# A helical minibinder against an ATP-cone domain

The starting design was a 65-residue minibinder directed at an ATP-cone domain-containing protein from the bacterial candidate phyla.

Target sequence: MTHVVKASGAIQNYSAEKHRRSIQRSLYAVHVKAAVAHEITDKILHACHSWRENKAEVTTLDLKTFTIKQLTHYDKDAAMVYKKHKDIW

Starting design: MSKELYEEVVSILKKIAEEAGTELEYFEKGEAVLDDYYDNGKINSSDFVELVSAMIDVYADHINQ

Computed backbone of the complex, before any changes:
Amino acid sequence: MTHVVKASGAIQNYSAEKHRRSIQRSLYAVHVKAAVAHEITDKILHACHSWRENKAEVTTLDLKTFTIKQLTHYDKDAAMVYKKHKDIW
Amino acid sequence: MSKELYEEVVSILKKIAEEAGTELEYFEKGEAVLDDYYDNGKINSSDFVELVSAMIDVYADHINQ
């Protein structure tokens, strides 16, 4: 199980559901249709699983940076919204 | 946006959550509602983003009942 380390030093378990909703929120915010938003989110979560599968811990910054890079591939406006969203984790 | 408008939209979203058969159906119909309010000038861009967050929260609350 991957742990997420906050800037404060606090630790939480990685939540695929929290991550999914944060990505979907950014896509909905730039008017991406729900079916497309769900498809993009599933692809990003799949890539995230492969990226984190051999990591015991990732920082919130690592996770945010990874997610922004993935979103930029699909929708640059959604990536910008995600970048500006505070308090995801 | 006014508290009254926020509660009006949230009430609509809750009804959709009760009637939707799938998660995708909920979000498709919820997004259509938010788009309608936005396109008709009832909410601005900041309101839209706030209501997107509310739409997600309504669904999360619904599935945890």

The binder lay with its second and third helices against two target helices and their connecting loop. From helix 2, L24, F27 and Y38 met target A34, A35, H38, Y28 and H31, while E23 paired with target R21 and E31 reached the loop. From helix 3, F48, V52, M55 and I56 covered target R21, R25, Y28, A29 and H31, and S53 hydrogen-bonded to R25.

All structures and effects described here are computed predictions, untested by experiment. Each substitution was made in the binder's parent sequence, the best design up to that point.

## Trial 1: L24V

Swapping in L24V gave a much weaker predicted binder. The helix 2 leucine had rested against target A34, A35 and H38, and with valine no reliable complex emerged. Valine probably lacked the reach to cover the small alanines, and it also suits a helix less well.

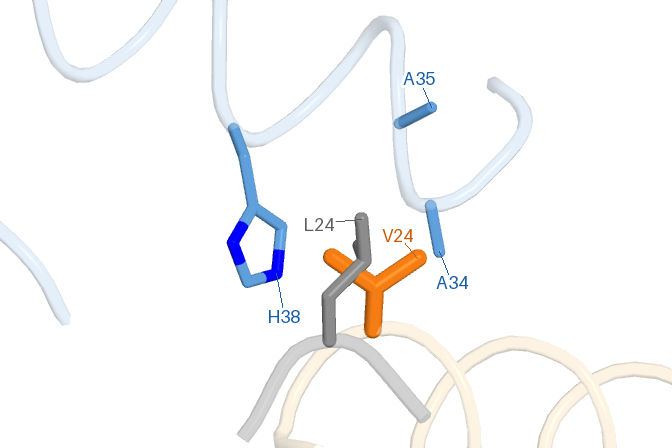
L24V beside target A34, A35 and H38, with the old side chain gray, the new one orange and target residues blue. Each close-up shows one of several predicted models, with close polar atoms joined by dashes; the text counts only contacts that most of the models share.

## Trial 2: E31Q

With E31Q, the predicted affinity rose. The helix 2 glutamate had leaned on target K33 and hydrogen-bonded to the A34 backbone. Glutamine kept both contacts, added a bond to the V32 backbone and packed against A34, although binder E23 lost its salt bridge to target R21. An amide can donate hydrogen bonds as well as accept them, which plausibly suited the loop's backbone. E31Q entered the parent sequence.

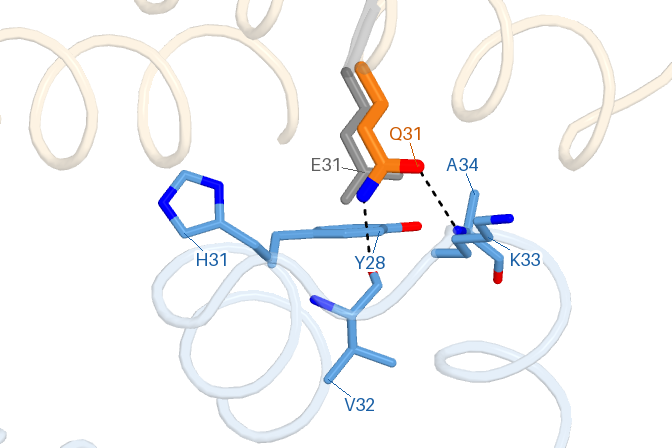
E31Q with target Y28 and residues H31 to A34.

## Trial 3: N64E

In the N64E variant, modelled binding was about as strong as in the parent sequence. The asparagine, at the end of helix 3, had no lasting target contact, whereas glutamate formed a salt bridge with target R21. An exposed ion pair may gain little over contact with water, and this one was not kept.

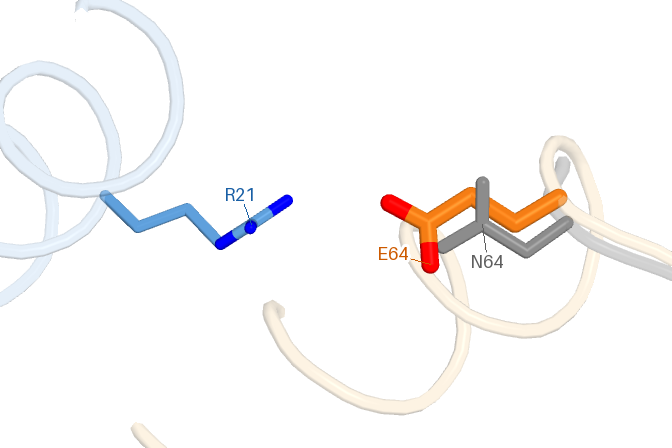
N64E and target R21.

## Trial 4: Q31Y

For Q31Y, the model expected binding to fall sharply. Glutamine had bonded to the backbone of target V32 and A34, while the tyrosine variant could not be placed with confidence. The bulky ring was probably unable to reproduce that close polar fit.

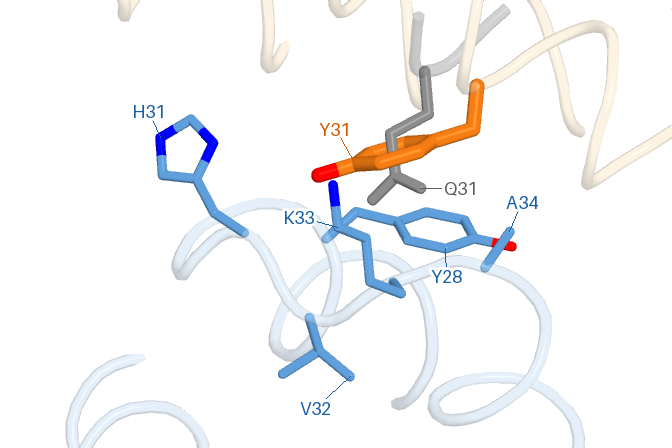
Q31Y with target Y28 and residues H31 to A34.

## Trial 5: F27P

Swapping in F27P left the binder far weaker in the prediction. The phenylalanine had lain against target Y28 and H38, and proline gave no dependable binding arrangement. Besides removing the ring, it probably distorted helix 2, since proline cannot donate a backbone hydrogen bond.

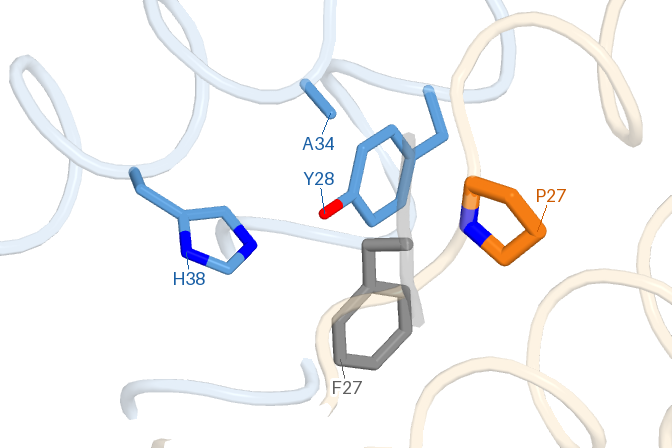
F27P laid onto the earlier design's pose, with target Y28, A34 and H38.

## Trial 6: F48I

With F48I, the computed affinity fell steeply. The helix 3 ring had covered target A29 and H31, and with isoleucine the model found no convincing complex. Hydrophobicity alone seemed insufficient, perhaps because the histidine favored a flat aromatic neighbor.

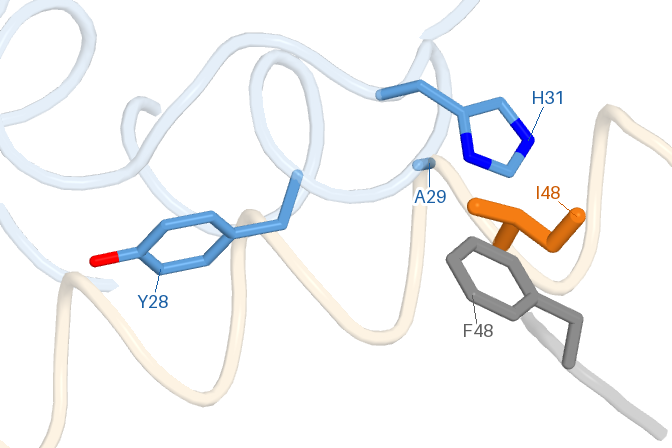
F48I laid onto the earlier design's pose, with target Y28, A29 and H31.

## Trial 7: V49L

In the V49L variant, the predicted interaction roughly matched that of the parent sequence. Valine, on helix 3, had only grazed target R25 and A29, and the longer leucine settled against A29. This apparently peripheral contact added little, so valine stayed.

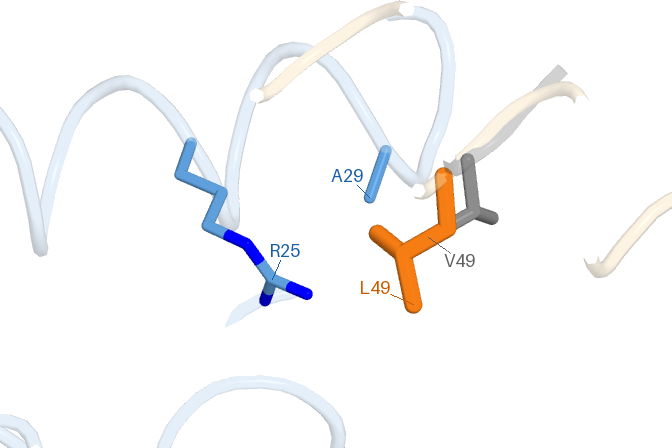
V49L with target R25 and A29.

## Trial 8: I56D

For I56D, the model expected a large drop in binding. Isoleucine, on helix 3, had packed against target R21, R25 and Y28. Aspartate formed salt bridges with both arginines but kept its packing only against R21. The charge pairs presumably could not repay the loss of nonpolar contact and the cost of stripping water from a carboxylate.

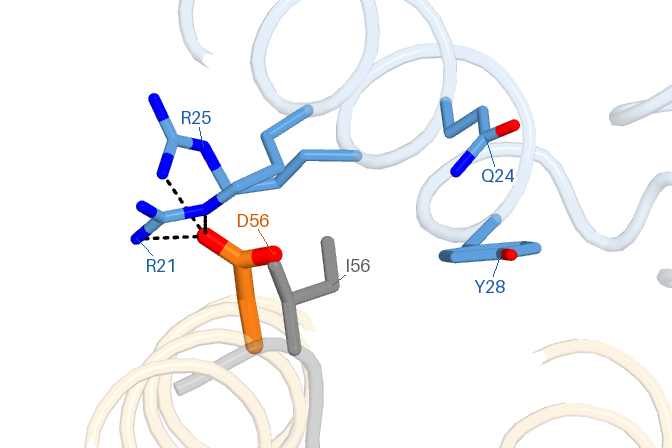
I56D with target R21, Q24, R25 and Y28.

## Trial 9: F27T

Swapping in F27T produced a much poorer predicted binder. The ring that had met target Y28 and H38 was gone, and no trustworthy complex formed. Threonine disrupts a helix less than proline does, so the result suggested that the large side chain itself mattered.

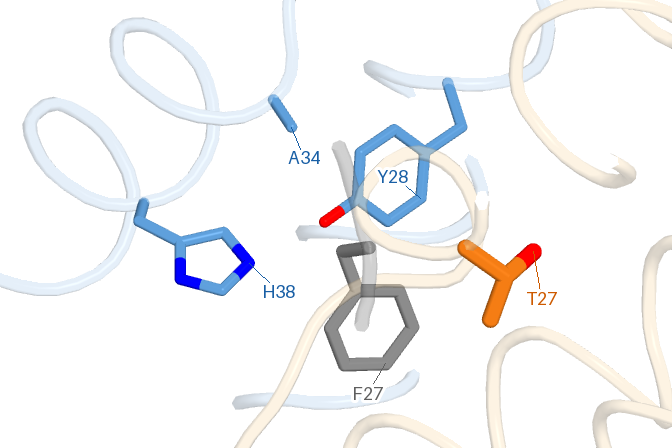
F27T laid onto the earlier design's pose, with target Y28, A34 and H38.

## Trial 10: I56M

With I56M, the predicted affinity stayed about where it was. Methionine retained isoleucine's contacts with target R21 and Y28 but gave up R25. Another nonpolar side chain thus seemed acceptable here, though it was not adopted.

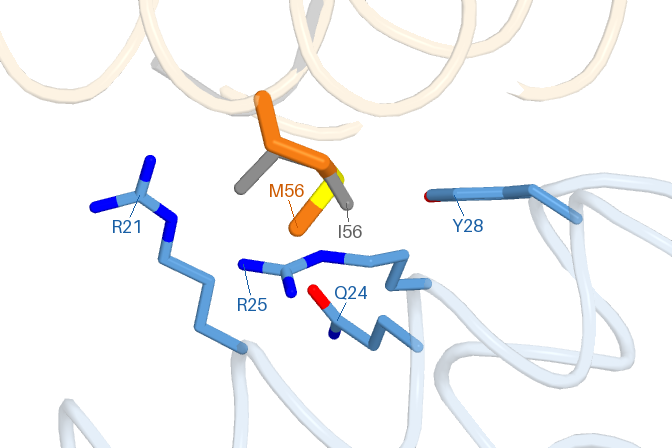
I56M with target R21, Q24, R25 and Y28.

## Trial 11: F27W

In the F27W variant, computed binding was weaker than in the parent sequence. Tryptophan still met target Y28, but both this position and binder E23 lost contact with target H38. The larger ring probably preserved part of phenylalanine's role while fitting the space less well.

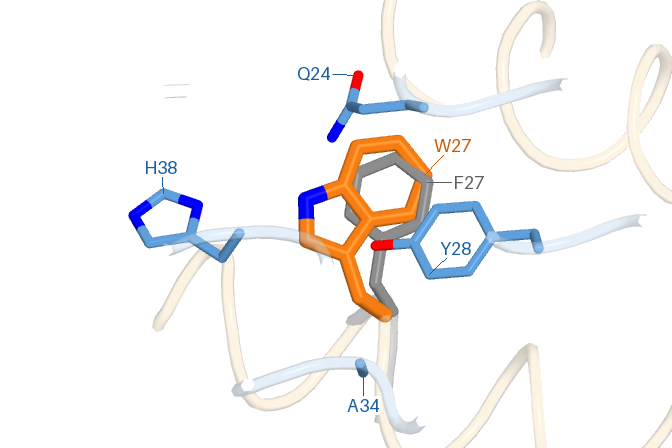
F27W with target Q24, Y28, A34 and H38.

## Trial 12: E28S

For E28S, the model expected binding to hold. The helix 2 glutamate had brushed target A34 and A35, and serine brushed only A34. Neither length nor charge seemed important at this edge, and glutamate was retained.

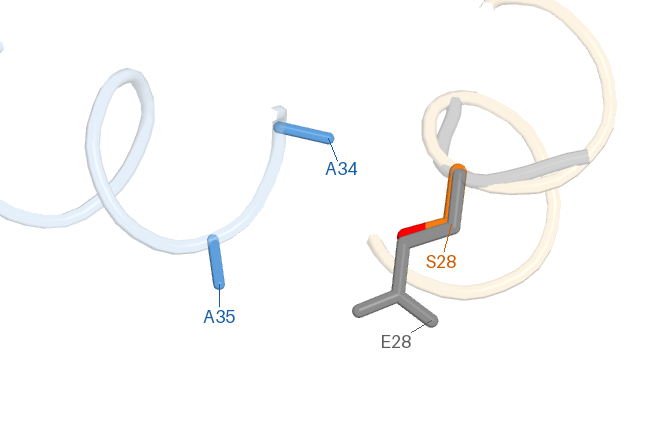
E28S with target A34 and A35.

## Trial 13: E23L

Swapping in E23L made for a weaker predicted binder. Both side chains packed against target H38 from helix 2, so the contacts did not explain the decline. Losing a negative charge near the target's arginines may have contributed.

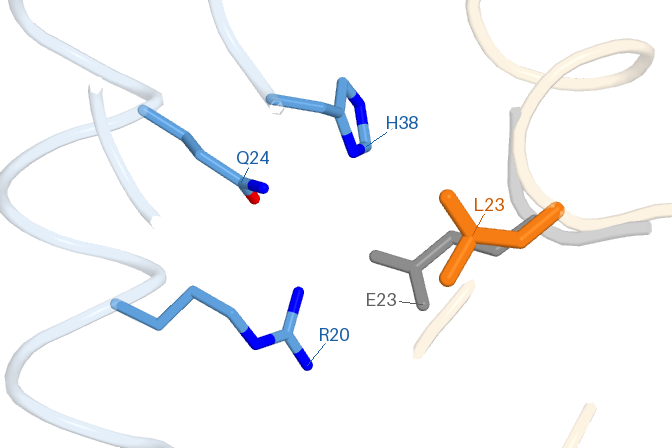
E23L with target R20, Q24 and H38.

## Trial 14: E28Q

With E28Q, the modelled affinity was essentially unchanged. Glutamine skimmed target A34 and A35 just as glutamate had, again suggesting that the charge was dispensable. The parent sequence stood.

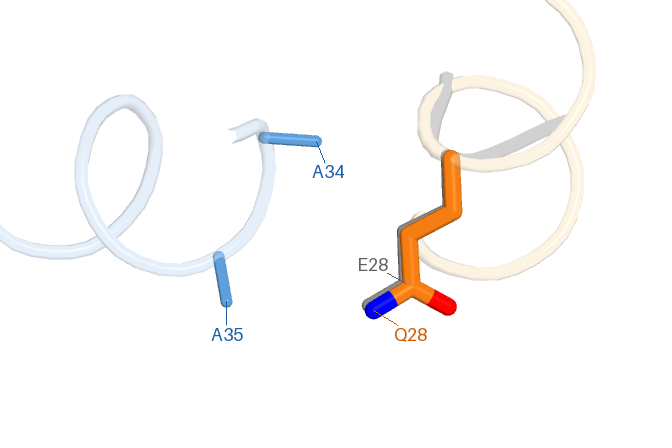
E28Q with target A34 and A35.

## Trial 15: F48Y

In the F48Y variant, predicted binding was on a par with the parent sequence. Tyrosine stayed against target H31 and hydrogen-bonded to it but lost A29, while binder Q31 gained contact with target Y28. Set beside F48I, this supported a preference for an aromatic ring. Phenylalanine remained.

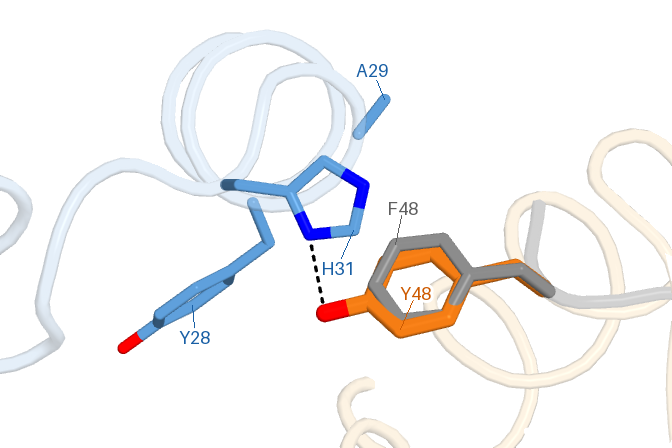
F48Y with target Y28, A29 and H31.

## Trial 16: D39N

For D39N, the model expected binding to stay level. Neither side chain made a persistent target contact from this helix 2 position, so removing the charge had little apparent consequence. The substitution was not kept.

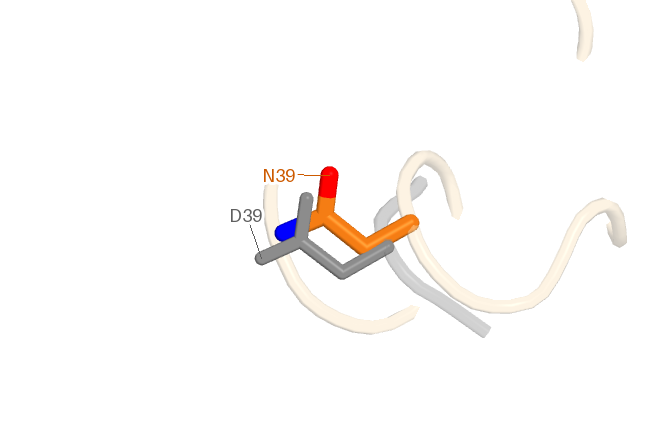
D39N, with no target residue close enough to be drawn.

## Trial 17: I56V

Swapping in I56V gave a stronger predicted binder. Valine kept isoleucine's packing against target R21 and R25 but no longer reached Y28. Binder E23 regained its salt bridge to target R21 and hydrogen-bonded to Q24, which binder F27 now also touched. Both left target H38, and binder S53 lost its bond to R25. The smaller nonpolar side chain may have let the helices settle differently against the target. I56V joined E31Q in the parent sequence.

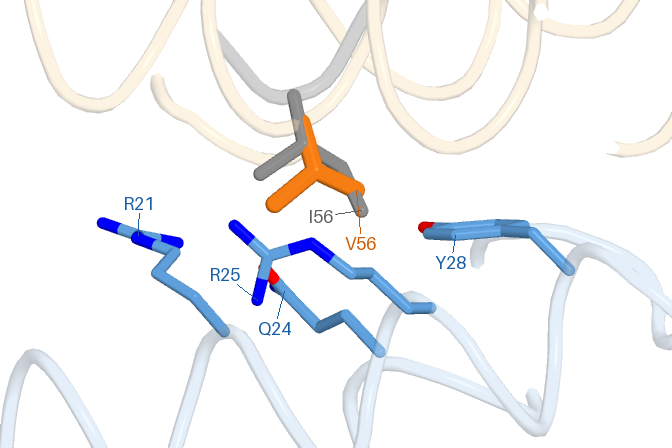
I56V with target R21, Q24, R25 and Y28.

## Trial 18: Q31L

With Q31L, the predicted affinity fell. Leucine still packed against target Y28 and A34, but lost glutamine's contact with K33 and its hydrogen bonds to the V32 and A34 backbone. Nonpolar contact seemed a poor replacement for those bonds, and glutamine stayed.

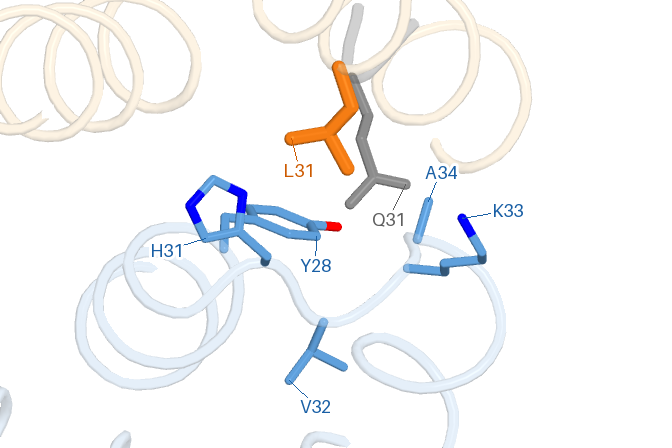
Q31L with target Y28 and residues H31 to A34.

## The final design

The best design was E31Q/I56V, which had a confidently modelled interface and was predicted to bind far better than the start.

Final sequence: MSKELYEEVVSILKKIAEEAGTELEYFEKGQAVLDDYYDNGKINSSDFVELVSAMVDVYADHINQ

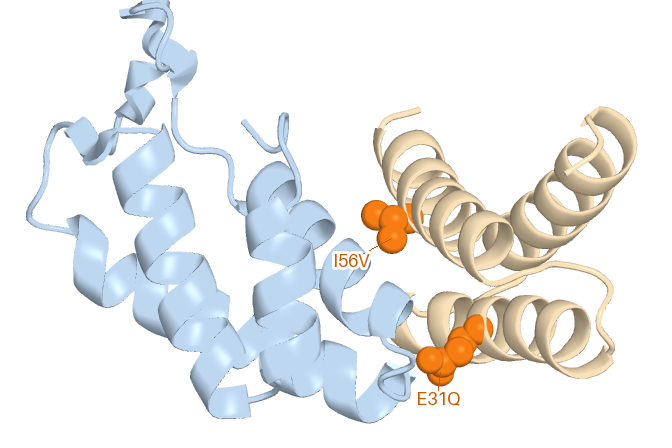
The final complex, with the target pale blue, the binder pale orange and the side chains of E31Q/I56V as orange spheres.

## What this target wants

The predictions favored a nonpolar core with well-matched shapes: binder L24 against target A34, A35 and H38, F27 against Q24 and Y28, and phenylalanine or tyrosine at 48 against H31. At binder position 56, beside target R21 and R25, they favored a nonpolar side chain, with valine the best of those tried. Binder Y38, V52, M55, D57 and Y59 also met the target in the final model, but were never varied.

Among the polar contacts, the predictions favored glutamine at binder position 31, bonding to the target's V32 and A34 backbone, and glutamate at 23, near R21 and Q24. Binder positions 28, 39, 49 and 64 tolerated the substitutions tried. The changes to avoid, by these predictions, were shortening L24, replacing F27 with proline, threonine or tryptophan, removing the ring at 48, putting leucine at 23 or leucine or tyrosine at 31, and trading nonpolar packing at 56 for salt bridges.